# Designing a minibinder for an archaeal CopG domain protein

The target is a ribbon-helix-helix CopG domain-containing protein from Archaea: MRVVTTRVSDEFFRNLKEIEQDEHAERAEVVRRLLADAIKRWKLKRSLRMLREHKITLRKAAVIADISYVEMFDRASEAGIDIGYSLSDLEKDVK

The starting design is a helical minibinder of 93 residues: SADEIIDEALDNLFAYLLRRYPGIRKPLDKLDSDELREIFKERSLEDVARNIGEYVTDFLAKAGKDFSEEEKEGFRKSVERFEKAFEKLLEKL

The two are predicted to dock like this:
Amino acid sequence: MRVVTTRVSDEFFRNLKEIEQDEHAERAEVVRRLLADAIKRWKLKRSLRMLREHKITLRKAAVIADISYVEMFDRASEAGIDIGYSLSDLEKDVK
Amino acid sequence: SADEIIDEALDNLFAYLLRRYPGIRKPLDKLDSDELREIFKERSLEDVARNIGEYVTDFLAKAGKDFSEEEKEGFRKSVERFEKAFEKLLEKL
């Protein structure tokens, strides 16, 4: 386990205390969860960018984002990223 | 490379199936994305082209208790058409 330290604004600290009180959770637990969520979202955003740029496949994007293949498919579809071919498109490319 | 072509083929097949057959979402969601790729690891493109449909259909049949017989038949036909198209794509390489 590693220690990370940083300074936060007074507003950030007030919000942190509000979350602690609402969830009946310790500060370290709340911070670890919030950071994990932020990192998860960052990984998803990165994988979607790489997928849009055709640098990786959907399978690899799912590994990078640490989510299931189906979840990655849903996220890419929501982002308007064209994933794979329809059967018609595949047949056309093979002609 | 062969691995990249297989990855694209899997993306194409699963994207098509997910759009056409929503019932595969639950069994496919349980699949570790690396586990499916391991089935095809160290296989030739020709072997993958001949067998990808059978491997995927067999997995979905085992995992998909809620699939109707009509849905299962649709899977088989769609995968068969995909296999034929994929084989032709490989002939261009």

The site on the target is built from helices and their adjoining loops. It offers hydrophobic and aromatic side chains, including L58, Y69, V70, F73, I83, Y85, L87, L90 and V94, interspersed with polar and charged ones such as T57, R59, S68, D74 and E91.

Every structure and binding outcome here is a computational prediction, with nothing measured in an assay. Each mutant is made from, and compared with, the best design so far, called the baseline. At first that is the starting design, which cannot be placed on the target with any confidence.

## A85→M

How does A85→M affect affinity? It has no discernible predicted effect. The methionine, in the binder's fourth helix, lies against target L87 and E91. A longer side chain can evidently reach this surface, but the contact brings no clear advantage, so alanine stays.

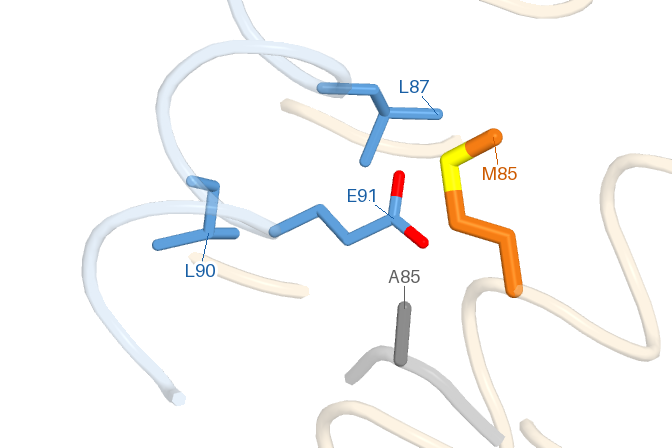
A85→M beside target L87, L90 and E91, with the old side chain in gray, the new one in orange and target residues in blue. Each close-up shows one of several predicted models, with close polar atoms joined by dashes; only those that persist from model to model count as bonds in the text.

## L28→Y/S33→E/K88→E

Does L28→Y/S33→E/K88→E raise binding? No, it lowers predicted binding. The binder gains an aromatic ring in helix 2 and negative charge in helices 2 and 4. Neither version settles on the target, so there are no contacts to explain the decline.

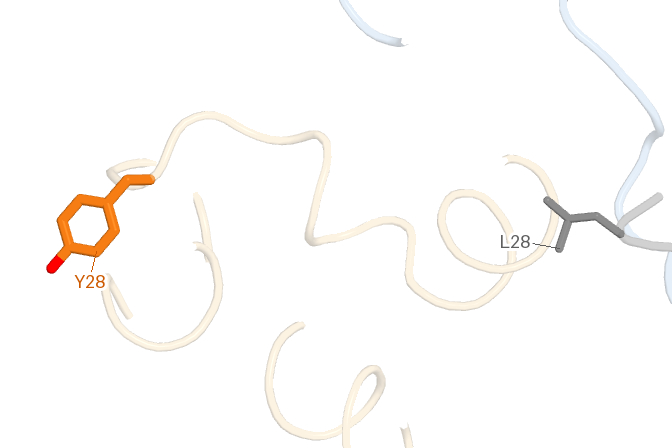
L28→Y, with the old binder laid onto the new pose and no target residue near enough to draw.

## A15→L

What is the verdict on A15→L? Detrimental, by prediction. Leucine adds hydrophobic bulk to binder helix 1, yet the placement remains uncertain. Simply enlarging this side chain does not help the starting design.

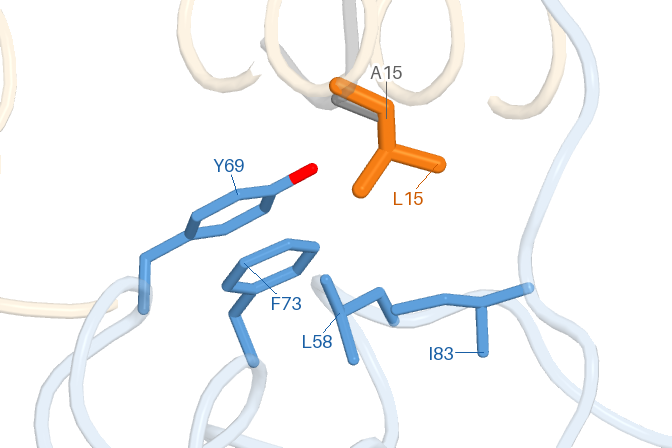
A15→L with target L58, Y69, F73 and I83.

## L18→V

Is L18→V favorable or unfavorable for binding? It is predicted to be unfavorable. Valine is shorter than leucine and less suited to a helix, either of which might matter in binder helix 1. Without a reliable pose, the cause stays open.

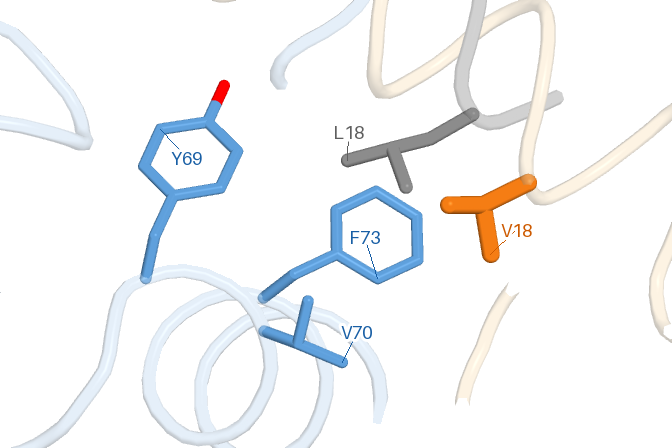
L18→V with target Y69, V70 and F73.

## R81→I/F82→Y

What does R81→I/F82→Y do to affinity? Computed affinity is about the same. Binder helix 4 loses a positive charge and gains an aromatic hydroxyl, but the mutant still finds no definite way to dock. The starting design remains the baseline.

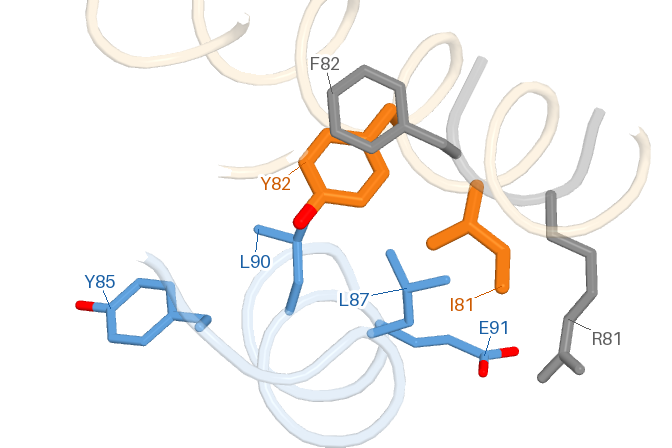
R81→I/F82→Y with target Y85, L87, L90 and E91.

## L18→E/R25→S

Does L18→E/R25→S strengthen binding? No, it is expected to weaken it. The binder trades a hydrophobic side chain in helix 1 for an acid and loses a positive charge in helix 2. With neither design reliably docked, the contacts offer no explanation.

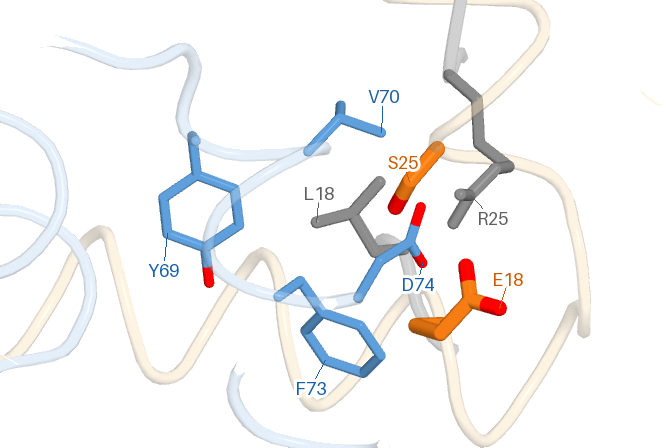
L18→E/R25→S with target Y69, V70, F73 and D74.

## N12→S

How does N12→S fare? It is predicted to be beneficial. The binder now takes up a defined position, with S12 in helix 1 resting against target G84 and Y85 and hydrogen bonding to the Y85 backbone.

Serine is shorter than asparagine, so it plausibly lets the helix approach this target loop while still offering the backbone a polar partner. Made alone, the replacement earns the credit, and it enters the baseline.

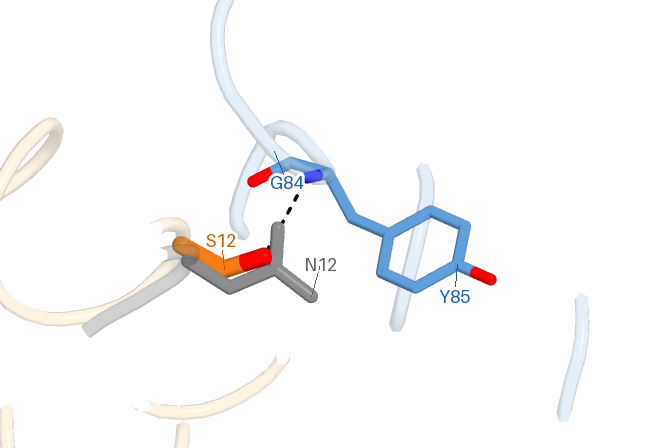
N12→S with target G84 and Y85.

## L10→I/A15→Y

What is the effect of L10→I/A15→Y? Predicted affinity falls sharply. In the baseline, binder L10 only grazes target Y69, while binder A15 nestles against target F73 and I83. The mutant loses its defined pose. Tyrosine may be too large for the space alanine occupies, although the change at position 10 could also disturb helix 1.

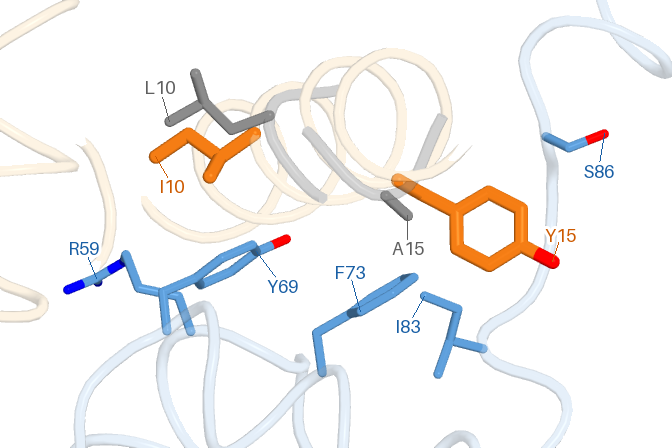
L10→I/A15→Y with target R59, Y69, F73, I83 and S86.

## R19→H/L28→M/K88→F

Does R19→H/L28→M/K88→F improve binding? No, modeled binding weakens. Beforehand, binder R19 lies against target F73, binder L28 brushes target V70, and binder K88 meets target V94. Afterward, the docking is uncertain. Arginine and lysine can pack through their flexible carbon chains, which rings may imitate poorly, but no single replacement can be blamed.

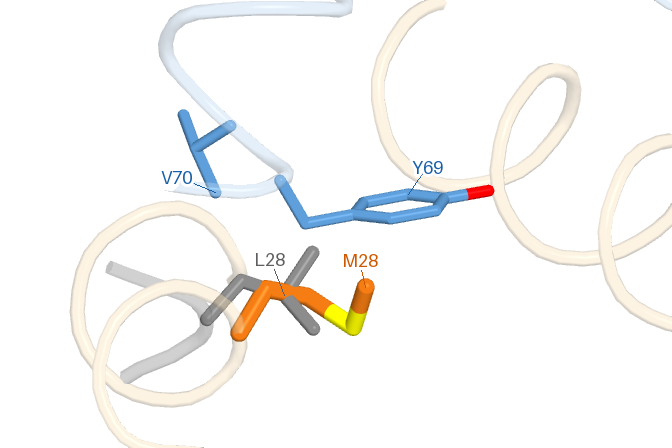
L28→M with target Y69 and V70.

## S12→I/D29→A/R81→I

What is the verdict on S12→I/D29→A/R81→I? Detrimental in the prediction. Each original binder residue makes a polar contact: S12 with the backbone of target Y85, D29 with target S68, and R81 through a salt bridge with target E91. The new hydrocarbon side chains can supply none of these, which may be why the mutant has no dependable pose.

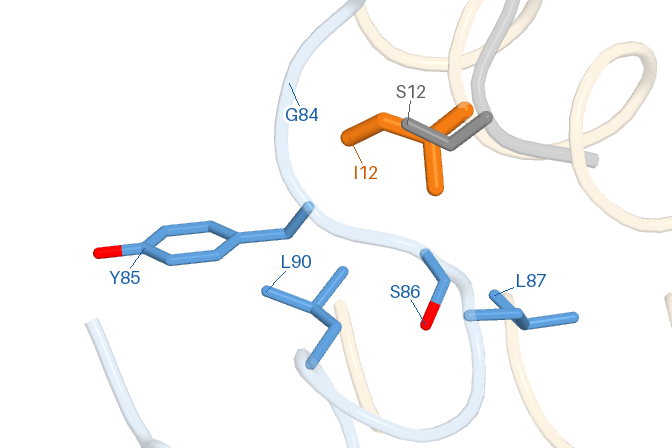
S12→I with target G84, Y85, S86, L87 and L90.

## F14→M/L28→F

Is F14→M/L28→F favorable or unfavorable? Unfavorable for computed binding. Binder F14 rests on target Y69 in the baseline, while binder L28 skims target V70. The mutant cannot be placed reliably. Losing the contact between aromatic rings could be responsible, as could the extra bulk in helix 2.

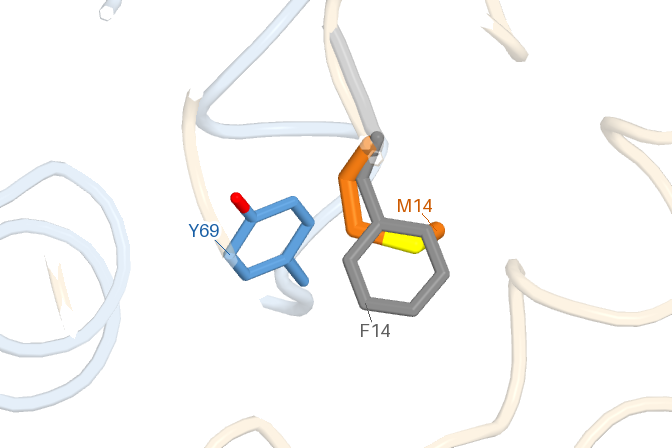
F14→M with target Y69.

## A15→D/D29→E

How does A15→D/D29→E change affinity? The prediction is a large decrease, and the binder no longer docks convincingly. Aspartate at binder position 15 would face the hydrophobic target residues F73 and I83, probably a costly place to bury a charge. Lengthening binder D29 may also upset its hydrogen bond to target S68 and its fit against target V70.

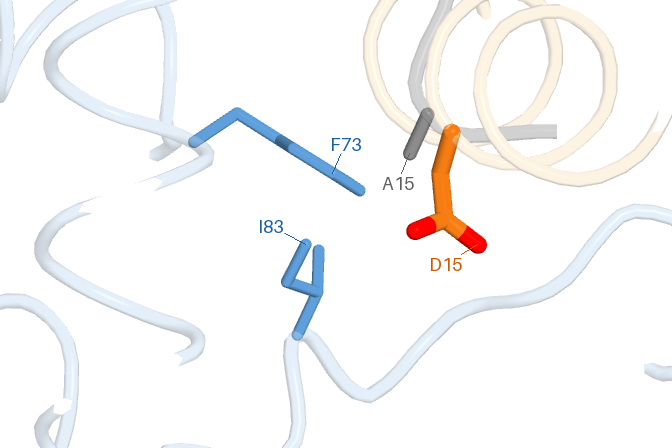
A15→D with target F73 and I83.

## E8→R/A15→I/G64→A

Does E8→R/A15→I/G64→A raise binding? It does, by a large predicted margin. Where binder E8 only grazed target T57 and Y85, R8 packs against Y85. Binder I15 reaches target L58, whereas alanine lay against F73 and I83. Binder position 64, in helix 3, has no lasting target contact in either form.

The rest of helix 1 adjusts too. Binder A9 meets target L90, and binder D11 leaves target I83 and gains a hydrogen bond to the backbone of target R59. Binder S12 trades target G84 for S86 and loses its bond to the Y85 backbone.

Isoleucine may fill the hydrophobic space more fully than alanine. However, leucine hurt here in the starting design, so shape or the surrounding sequence probably matters. The replacements share the credit, and all join N12→S in the baseline.

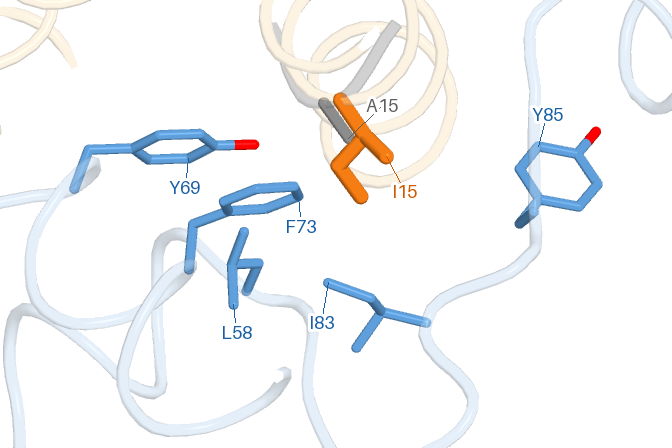
A15→I with target L58, Y69, F73, I83 and Y85.

## I15→Y/Y16→R/L31→F

How does I15→Y/Y16→R/L31→F fare? It is predicted to be strongly detrimental. Binder Y15 exchanges target L58 for F73, I83 and G84, and hydrogen bonds to the backbone of target I81. Binder positions 16 and 31 lose their hold on target L87 and Y69, respectively.

The whole pose shifts. Binder S12 regains its bond to target Y85 and binder D29 meets target V70, but binder L18 leaves target Y69 and the salt bridge from binder R81 to target E91 breaks. Tyrosine may be making local contacts at the expense of the overall fit, though its effect is not isolated.

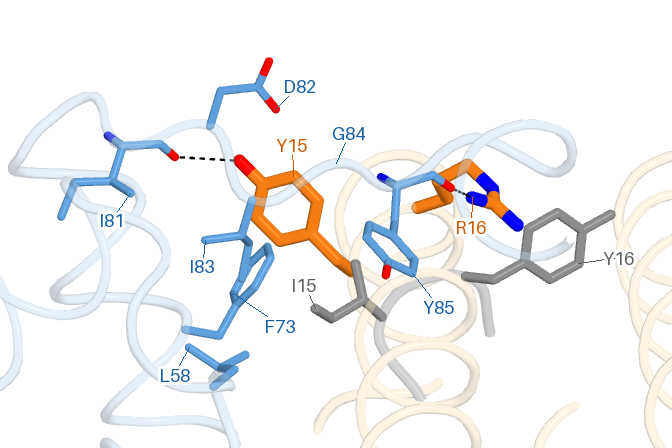
I15→Y/Y16→R with target L58, F73 and I81 through Y85.

## Y16→E/F40→L/K88→M

Is Y16→E/F40→L/K88→M favorable or unfavorable? Neither; the prediction looks neutral. Binder E16 still lies against target L87, binder L40 touches target R59 as lightly as phenylalanine did, and binder M88 keeps target V94 while adding K95.

Elsewhere, binder D29 gains packing with target V70 and binder L31 loses target Y69. The changes seem to balance, and none is carried forward.

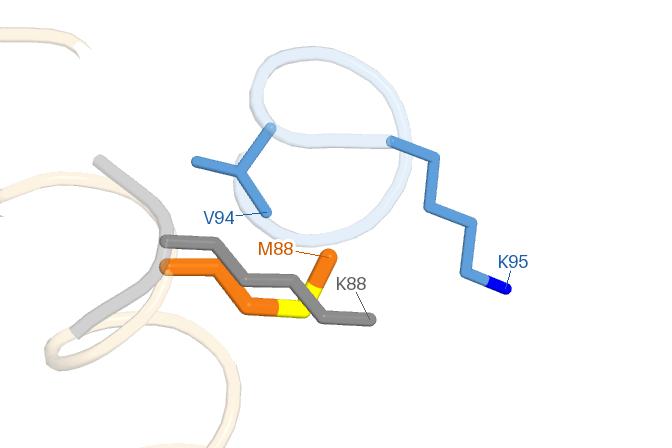
K88→M with target V94 and K95.

## D7→E/D11→L/R81→L

What does D7→E/D11→L/R81→L do to affinity? Computed affinity drops steeply. In the baseline, binder D7 hydrogen bonds to target T57 and forms a salt bridge with target R59. Binder D11 bonds to target Y69 and to the backbone of target L58 and R59, while binder R81 engages target S88 and E91.

The mutant has no trustworthy pose. Leucine cannot reproduce those polar links at either 11 or 81, and even the conservative change at 7 could misplace the charge.

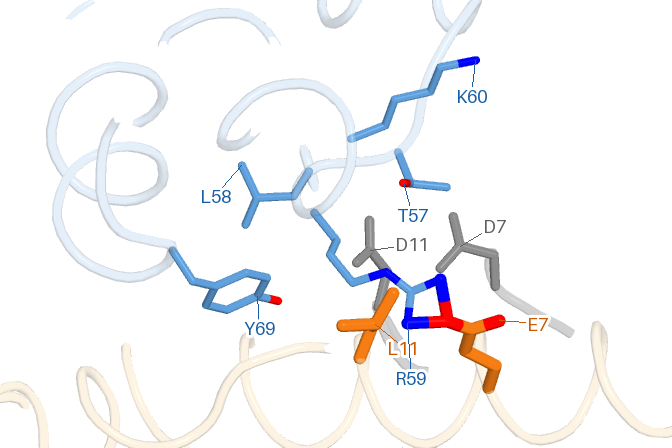
D7→E/D11→L with target T57, L58, R59, K60 and Y69.

## D11→H/F14→V

Does D11→H/F14→V increase binding? No, predicted binding is far weaker, and the placement becomes uncertain. Binder D11 meets the target backbone at L58 and R59, the start of a helix, where exposed amide groups typically welcome a small, negative side chain. Histidine is probably a poor substitute. Binder F14 also loses the ring that rested on target Y69, so either replacement could contribute.

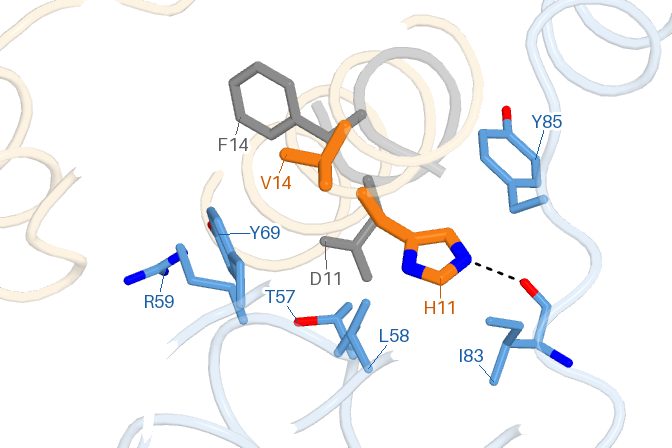
D11→H/F14→V with target T57, L58, R59, Y69, I83 and Y85.

## K30→H/D32→V

What is the verdict on K30→H/D32→V? Beneficial for modeled binding. Neither original residue in binder helix 2 holds a steady target contact, and H30 makes none either. V32, however, packs against target R59 and Y69, plausibly because valine suits the arginine's carbon chain and the tyrosine's ring.

Nearby, binder L18 gains target V70, binder L28 meets target Y69, and binder D29 bonds to the Y69 backbone. Binder R25 and L31 give up target V70 and Y69, respectively. The contacts point toward valine, but it is not tested alone. Both replacements enter the baseline.

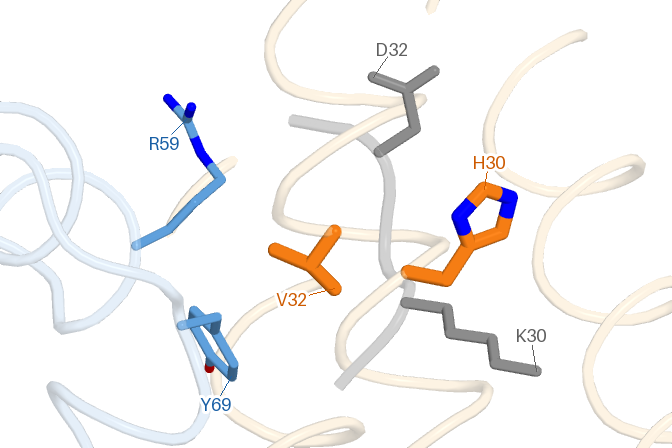
K30→H/D32→V with target R59 and Y69, the old binder laid onto the new pose.

## I6→L/F82→Y

Is I6→L/F82→Y favorable or unfavorable? It is expected to be unfavorable. Binder position 6 has no steady target contact before or after. Binder F82 spans target L87 and L90, whereas tyrosine keeps only L87, perhaps because its hydroxyl fits this hydrophobic patch poorly. F82→Y was also part of a neutral mutant, but that baseline had no defined pose to disturb.

Binder D7 and R8 gain salt bridges to target K60 and D93, while binder S12, Y16 and L28 lose packing on target S86, L87 and Y69. The new charge pairs apparently do not compensate, and the mutant is set aside.

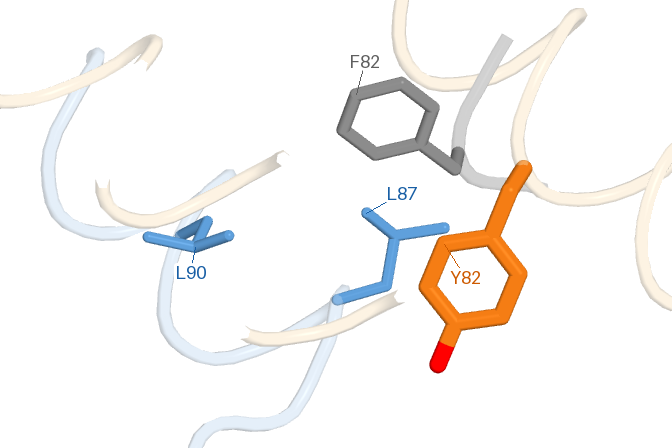
F82→Y with target L87 and L90.

## The best design: E8→R/N12→S/A15→I/K30→H/D32→V/G64→A

The baseline established by K30→H/D32→V is the best overall. It has a confidently modeled interface and is predicted to bind far better than the starting design.

Its sequence is: SADEIIDRALDSLFIYLLRRYPGIRKPLDHLVSDELREIFKERSLEDVARNIGEYVTDFLAKAAKDFSEEEKEGFRKSVERFEKAFEKLLEKL

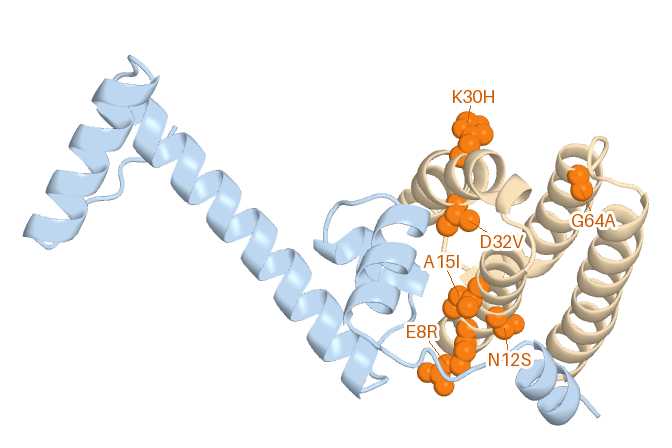
The final complex, with the target in pale blue, the binder in pale orange and side chains that differ from the start as orange spheres.

## What this target wants from a binder

The predictions favor a first helix that combines short polar side chains with well-fitted hydrophobic ones. Aspartates at binder positions 7 and 11 engage target T57 through R59, and a small serine at binder position 12 fits against target Y85 and S86, with binder R8 also on Y85. Isoleucine at binder position 15 meets target L58 and I83, while binder F14, L18 and R19 cover the target patch of Y69, V70 and F73.

In helix 2, the favored design places hydrophobic L28 and V32 against target Y69. Binder D29 hydrogen bonds to target S68 and the adjacent backbone, and binder R25 pairs with target D74. In helix 4, binder R81 pairs with target E91, binder F82 covers target L87 and L90, and binder K88, L89 and K92 gather around target V94.

The predictions disfavor mutants that put tyrosine or aspartate at binder position 15, remove the ring at 14, or strip the polar contacts at 11, 12, 29 and 81. Most of that evidence comes from combined replacements, so individual blame is uncertain. Extra bulk or a new salt bridge is no guarantee of a gain: the predictions favor snug packing that keeps the aspartates and the R81 charge pair engaged.